Design review of a nanobody against a RelE/ParE family toxin

This site asks a binder to cover hydrophobic side chains while satisfying the charged groups and exposed backbone among them, since burying a polar group without a partner is costly. The target is a type II toxin-antitoxin system RelE/ParE family toxin from Actinomycetes. Its site combines a helical face, a short stretch of strand and glycine-rich loops.

Target sequence: MTDAWTWEYNPDAEHVIAGFPPTVILEVERLADQLAILGRDAVHAGRGPLHGGGLRTLDLYGGRGFLNFIVAEHLRLVLIVRVTWMD

Starting nanobody (VHH) sequence: ELQLVESGGGLVQAGGSLTVSCAASGRTSSINYMAWSRQAPGKERELVAGISGDGVTSYADTVKGRFTISRDNAKNTLYLQMNSLKPEDTAMYYCAAVGDSPSSPRSSYIYWGQGTQVTVSG

Here is the predicted structure of the unmutated complex.
């Protein structure tokens, strides 16, 4: 039962999402859950390097913000590293 | 927007076969990846199989050799052929699609369907 993928904020939630509106945080966490479901195939989500391993970008609210993540395949972990939000 | 509708779920005896389908409609031209996931009672949702726009497939270890994912790009329909079904395959099966954001071709969105129930008895 350790085959499941998870996600986490990197370095932590305080550095990545502190100060954002609760609705933005909820949307980020919904997307992170979806990325974790895709697991290794999360390399097909977002824009980023064709071979994986680098920073990838998902759209928030139709371009009003961006979510940056890394797919760490050998750890079975999606790292949420940055959120950009424009009111 | 993009809509995904699953169908084909039902009750089947262990050892049997079943095909589930997922029809994509709306802004389908940017779809570059589709997948099946499933969620069994009391468990986390897990990826079952995925297929890229160029036809490269992936499978969870628990279904390899028994399940086949395929896609009809002309109809924007995703299929999962499930053979040698086991009671532990009982789950709600969800279709997913990844495509470009409508507002930004540099980023993408993940879309999910409502699911179709597969129940394997025996």
């Amino acid at each position: 039962m350790t085959d499941a993928w998870t996600w986490e904020y990197n370095p932590d939630a305080e550095h990545v999402i502190a100060g954002f509106p609760p609705t933005v945080i909820l949307e980020v966490e919904r997307l992170a859950d979806q990325l974790a479901i895709l697991g290794r195939d999360a390399v097909h989500a977002g824009r980023g390097p064709l071979h994986g391993g680098g920073l990838r970008t998902l759209d928030l609210y139709g371009g009003r913000g961006f979510l940056n993540f890394i797919v760490a395949e050998h750890l079975r972990l999606v790292l949420i590293v940055r959120v950009t939000w424009m009111d | 927007e993009l809509q995904l509708v699953e169908s084909g779920g039902g009750l089947v005896q262990a050892g049997g076969s079943l095909t589930v389908s997922c029809a994509a409609s709306g802004r389908t031209s940017s779809i570059n990846y589709m997948a099946w996931s499933r969620q069994a009672p009391g468990k986390e949702r897990e990826l079952v199989a995925g297929i890229s726009g160029d036809g490269v497939t992936s499978y969870a270890d628990t279904v390899k050799g028994r399940f086949t994912i395929s896609r009809d790009n002309a109809k924007n329909t995703l299929y999962l052929q499930m053979n040698s079904l086991k009671p532990e395959d009982t789950a709600m099966y969800y279709c997913a699609a990844v495509g470009d954001s409508p507002s930004s071709p540099r980023s993408s969105y993940i879309y999910w369907g409502q699911g179709t129930q597969v129940t394997v008895s025996g």

Residues are numbered sequentially along each chain, not by an antibody scheme. At the start, the binder's CDR1, CDR2 and framework meet the helical face, while CDR3 extends across the strand and loops. All structures and outcomes here are computed predictions, not laboratory measurements.

1. Y33→H in the binder, compared with the running best (the starting design), produces much looser predicted binding. In CDR1, Y33 hydrogen-bonds to target D41 and rests against both that residue and target H44. Histidine is shorter and more polar, so it may fit this part of the helix less well. The variant has no reliable modelled pose, which leaves its contacts unknown.

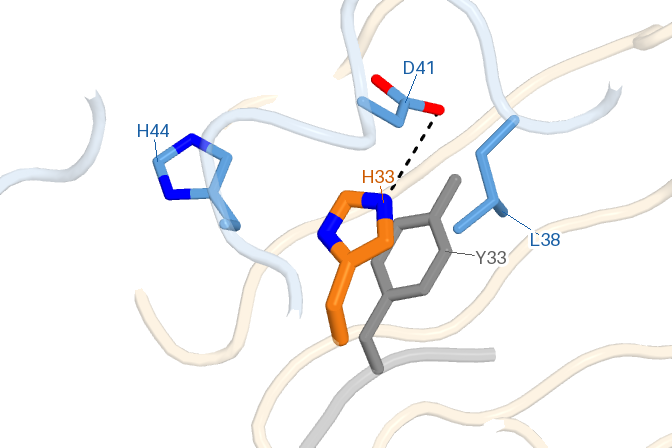
Y33→H is shown near target L38, D41 and H44, with the old side chain in gray, the new one in orange and target residues in blue. Dashes in these pictures mark polar contacts in a single prediction; the text counts only contacts that most of the models share.

2. Against the running best, S58→W likely loses on predicted binding, and by a wide margin. The binder's S58, in CDR2, also hydrogen-bonds to target D41. Tryptophan replaces its small hydroxyl with a bulky ring system that plausibly crowds the site, although the complex is too uncertain to confirm a clash.

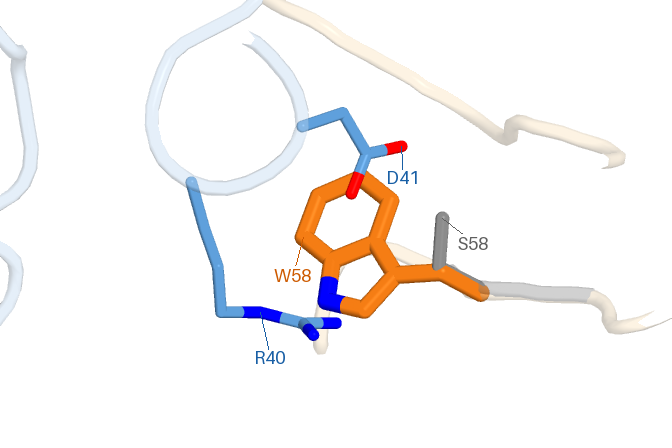
S58→W is laid onto the earlier design's pose, beside target R40 and D41.

3. The computed effect of S107→G on binding is essentially null. In CDR3, S107 lies against target L58 and D59, whereas glycine only grazes target R47 and D59. Binder S103 also loses its hydrogen bond to the backbone of target G63. These contacts appear dispensable in this setting, and the starting design remains the running best.

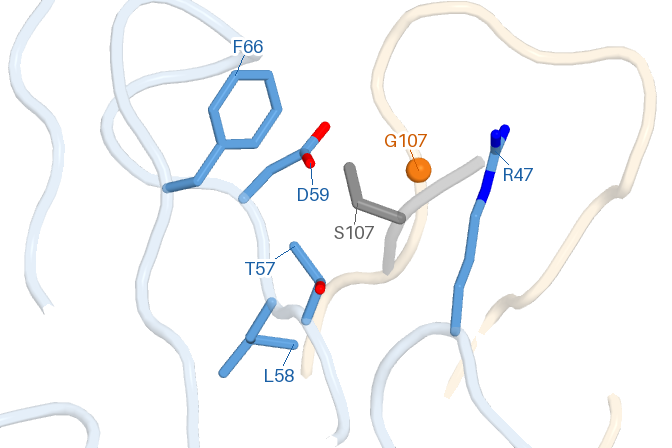
S107→G is shown with target R47, T57, L58, D59 and F66.

4. S58→D, compared with the running best, produces much looser predicted binding. No dependable pose emerges, but the substitution would put a carboxylate where the serine hydroxyl bonds to target D41. Loss of a donor and repulsion between like charges are reasonable explanations. Together with the tryptophan result, this suggests a preference for a small, neutral donor.

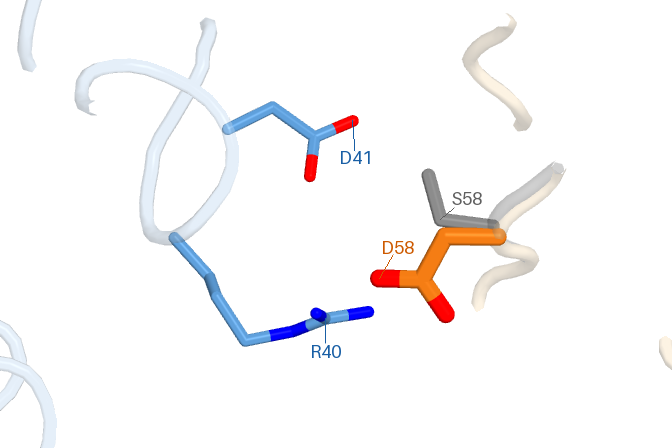
S58→D is overlaid on the earlier design's pose, near target R40 and D41.

5. Against the running best, Y33→N is predicted to lose heavily on binding. Asparagine can donate a hydrogen bond, but it lacks the reach and aromatic surface that tyrosine presents to target D41 and H44. That explanation is an inference, since the variant cannot be placed on the target with confidence.

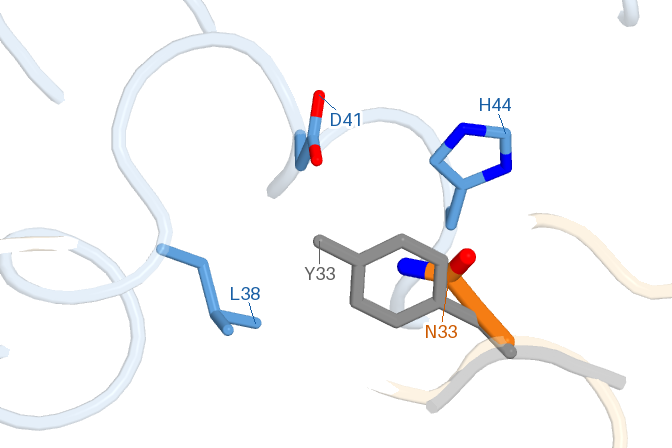
Y33→N is laid onto the earlier design's pose, with target L38, D41 and H44.

6. The predicted effect of S103→W on binding is favorable. This CDR3 serine hydrogen-bonds to the backbone of target G62 and G63, while tryptophan instead lies against target D59, G62 and G63. Glycines leave the backbone accessible, which probably suits a broad, flat ring. Elsewhere, binder S104 gains contact with target F66 and binder S108 forms a backbone-to-backbone hydrogen bond with target T57, though binder I110 loses contact with target L35. W103 is carried forward in the new running best.

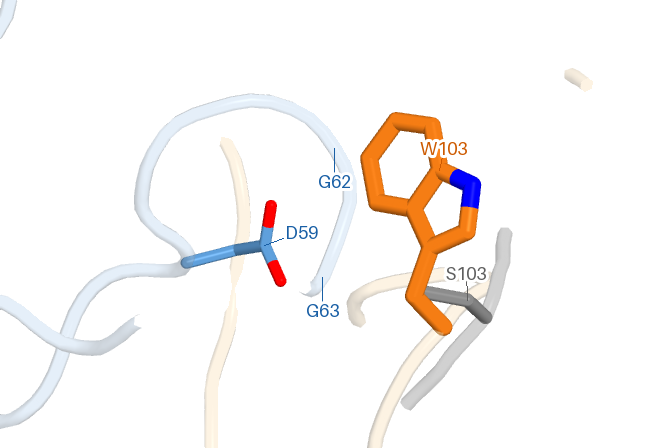
S103→W is shown beside target D59, G62 and G63.

7. Y33→N, made in the running best that now carries W103, produces much looser predicted binding. The tyrosine engages target D41 and H44 as before, and asparagine again yields no trustworthy pose. The gain in CDR3 apparently cannot make up for this change in CDR1.

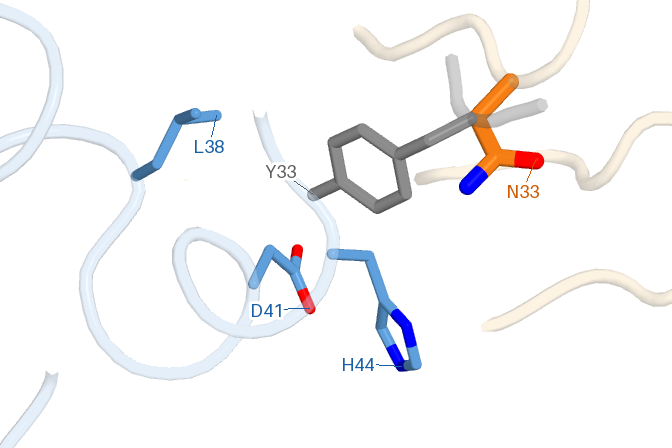
Y33→N is shown with target L38, D41 and H44.

8. Against the running best, Y33→W is expected to lose on binding by a large margin. Tryptophan is aromatic and can donate a hydrogen bond, but it is wider than tyrosine and holds its donor in a different place. The fit against target D41 and H44 may therefore depend on tyrosine's particular shape. No reliable pose is available to check this.

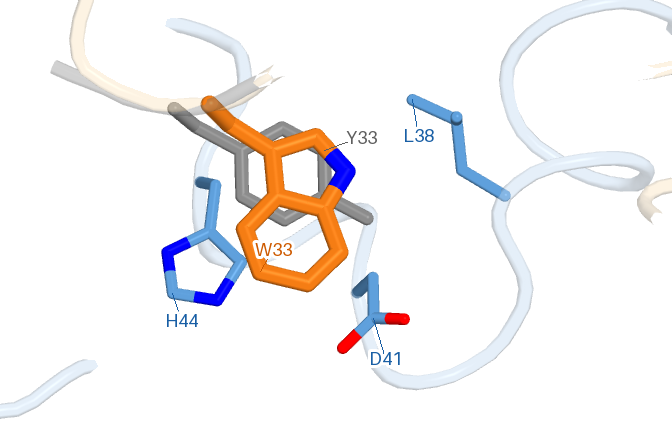
Y33→W is shown near target L38, D41 and H44.

9. For S107→G, now made alongside W103, the computed effect on binding is favorable. The serine here touches target T57, L58, D59 and F66, and glycine trades that packing for a hydrogen bond from its backbone to target R47. A neighboring backbone bond to that arginine shifts from binder P105 to R106. Binder W103 gains target Y61 and binder I110 regains target L35, while binder S104 and R106 leave target F66. Glycine's flexibility may let the loop settle around the tryptophan, which would explain the earlier tie with S103 present. G107 joins the running best.

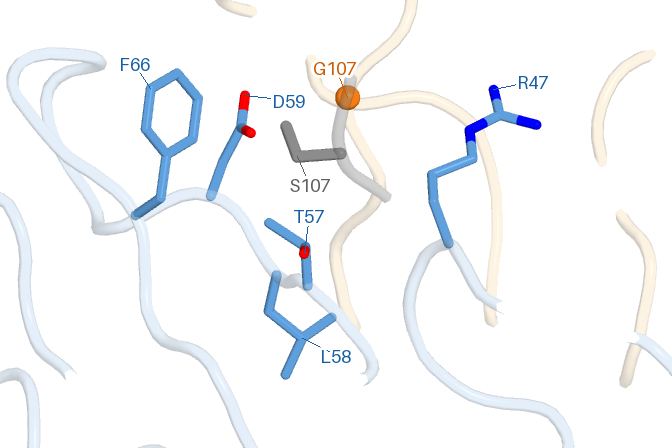
S107→G is shown among target R47, T57, L58, D59 and F66.

10. R106→G in the binder, compared with the running best, produces tighter predicted binding. This CDR3 arginine bonds to target R47 through its backbone, while glycine makes only glancing contact there. No added contact accounts for the gain. Removing a positive charge near the target arginine may help, as may extra freedom in the loop. The running best now carries W103, G106 and G107.

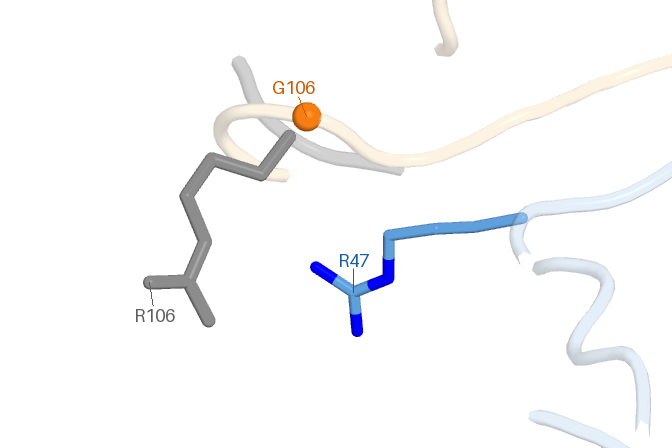
R106→G is shown next to target R47.

11. Against the running best, W103→S likely loses a great deal of predicted binding strength. Tryptophan covers target Y61, G62 and G63, whereas serine scarcely reaches G63. Binder Y109 also loses its hydrogen bond to target R30 and its contact with target D59, although binder G106 gains a backbone bond to target R47. The large ring seems both to cover the target loop and to support nearby CDR3 contacts.

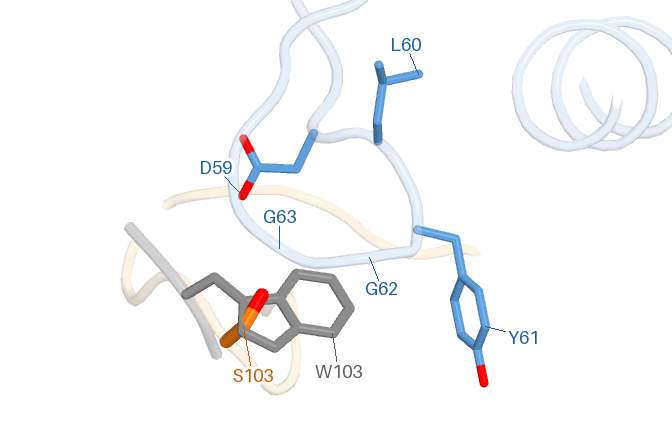
W103→S is shown along the target stretch from D59 to G63.

12. The predicted effect of Y33→H on binding, with the revised CDR3 in place, is strongly unfavorable. This time a pose is available, and histidine keeps the hydrogen bond to target D41 and the packing against target D41 and H44. The losses lie elsewhere: binder N32 no longer bonds to the backbone of target H44, binder L47 leaves target D41, and binder I110 leaves target A45. Tyrosine may thus set the spacing for the surrounding interface, which a shorter ring could disturb despite reaching the same partners.

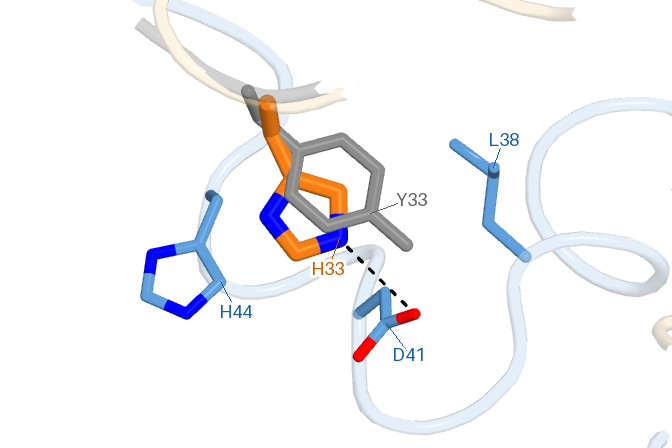
Y33→H is shown beside target L38, D41 and H44.

13. W103→F, compared with the running best, produces much looser modelled binding. Phenylalanine meets target Y61, G62 and G63 just as tryptophan does, and binder G106 gains a backbone bond to target R47, so the contacts do not explain the loss. The larger surface of the indole ring may matter, a reading that also fits the serine result.

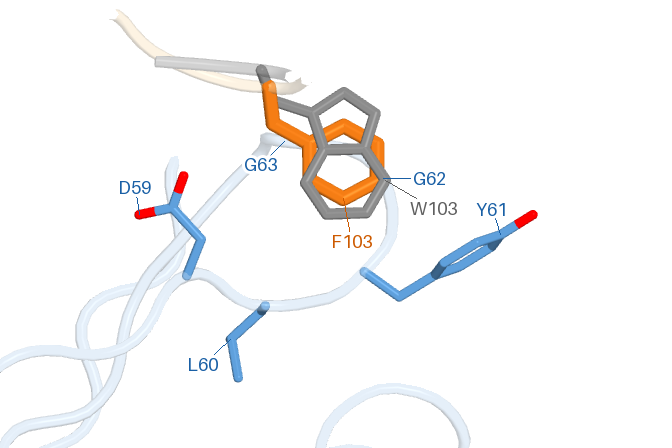
W103→F is shown with target D59, L60, Y61, G62 and G63.

14. Against the running best, V56→T likely ties on predicted binding. Neither side chain at this CDR2 position keeps a lasting contact with the target, so exchanging a methyl group for a hydroxyl plausibly matters little. A backbone bond from binder G106 to target R47 appears without evident benefit. V56 is retained.

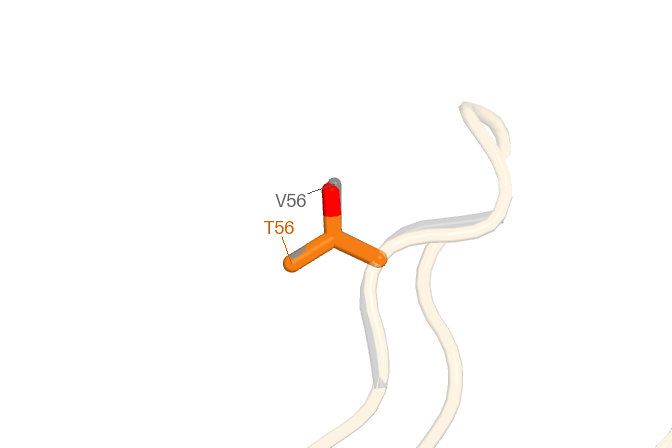
V56→T is shown with no target residue close enough to be drawn.

15. The computed effect of Y109→L on binding is strongly unfavorable. In CDR3, Y109 hydrogen-bonds to target R30 and nestles against target L31, D59 and Y61. Leucine has neither the hydroxyl nor the ring, and only brushes target L58 and D59. Binder N32 also loses its bond to the backbone of target H44, and binder W103 and I110 lose contact with target Y61 and A45, respectively. The tyrosine probably steadies the interface by spanning helix, strand and loop.

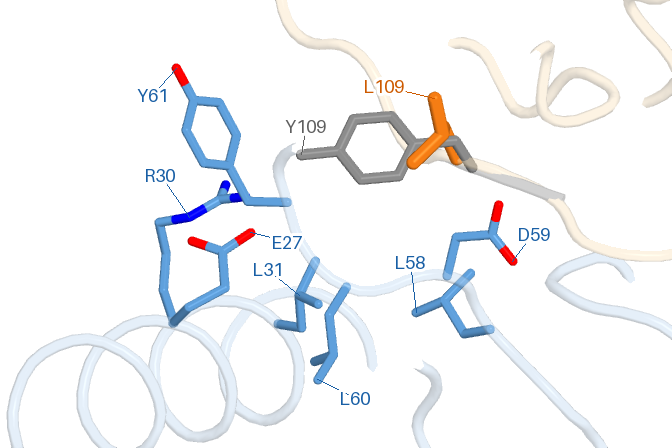
Y109→L is shown among target residues including R30, L31, L58, D59 and Y61.

16. V98→I in the binder, compared with the running best, produces looser predicted binding. Near the start of CDR3, V98 sits against target A45. Isoleucine keeps that contact and also reaches target H44. Its extra carbon may crowd a space that valine already fills, so an added contact need not be a benefit. V98 stays.

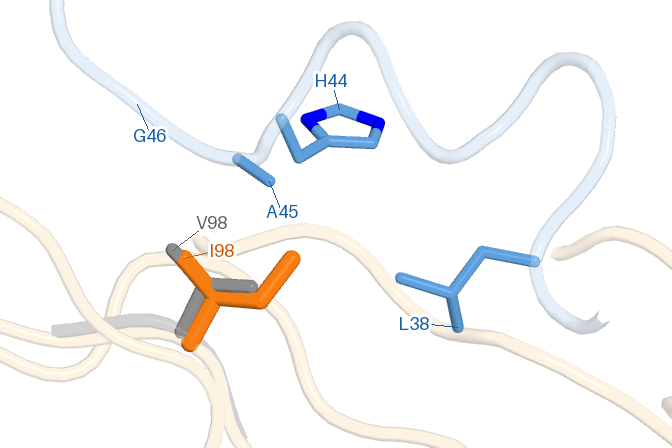
V98→I is shown near target L38, H44, A45 and G46.

The best design overall carries S103→W, R106→G and S107→G. It ranks far above the start in predicted binding, and its interface is modelled with confidence.

Final sequence: ELQLVESGGGLVQAGGSLTVSCAASGRTSSINYMAWSRQAPGKERELVAGISGDGVTSYADTVKGRFTISRDNAKNTLYLQMNSLKPEDTAMYYCAAVGDSPWSPGGSYIYWGQGTQVTVSG

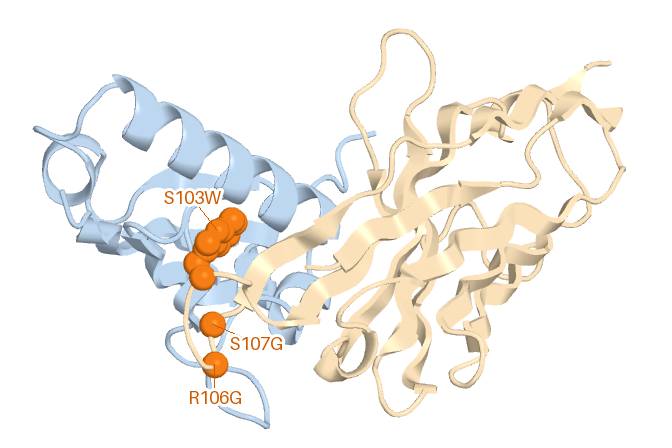
The final complex is shown with the target in pale blue, the binder in pale orange and the side chains that differ from the start as orange spheres.

On the helical face, the predictions favor neutral hydroxyl donors around target D41: tyrosine at binder position 33 and serine at 58. Histidine, asparagine and tryptophan at 33 all fare far worse, as do the bulky and acidic replacements at 58. Against target A45, valine at binder position 98 is preferred to the larger isoleucine. Binder R45, L47, I110 and W112 add packing along this face, but their preferences are untested, as is the effect of the like charges close together at binder D61 and target D3.

Along the strand and loops, the predictions favor tryptophan at binder position 103 to cover target Y61, G62 and G63, and tyrosine at 109 to reach target R30 while packing nearby. Binder S101, S104 and S108, also untested, supply hydrogen bonds around target D59. With W103 present, glycines are preferred at binder positions 106 and 107, near target R47. The choices to avoid in this loop are arginine at 106 and smaller substitutes for the two aromatic residues, even one as conservative as phenylalanine for tryptophan.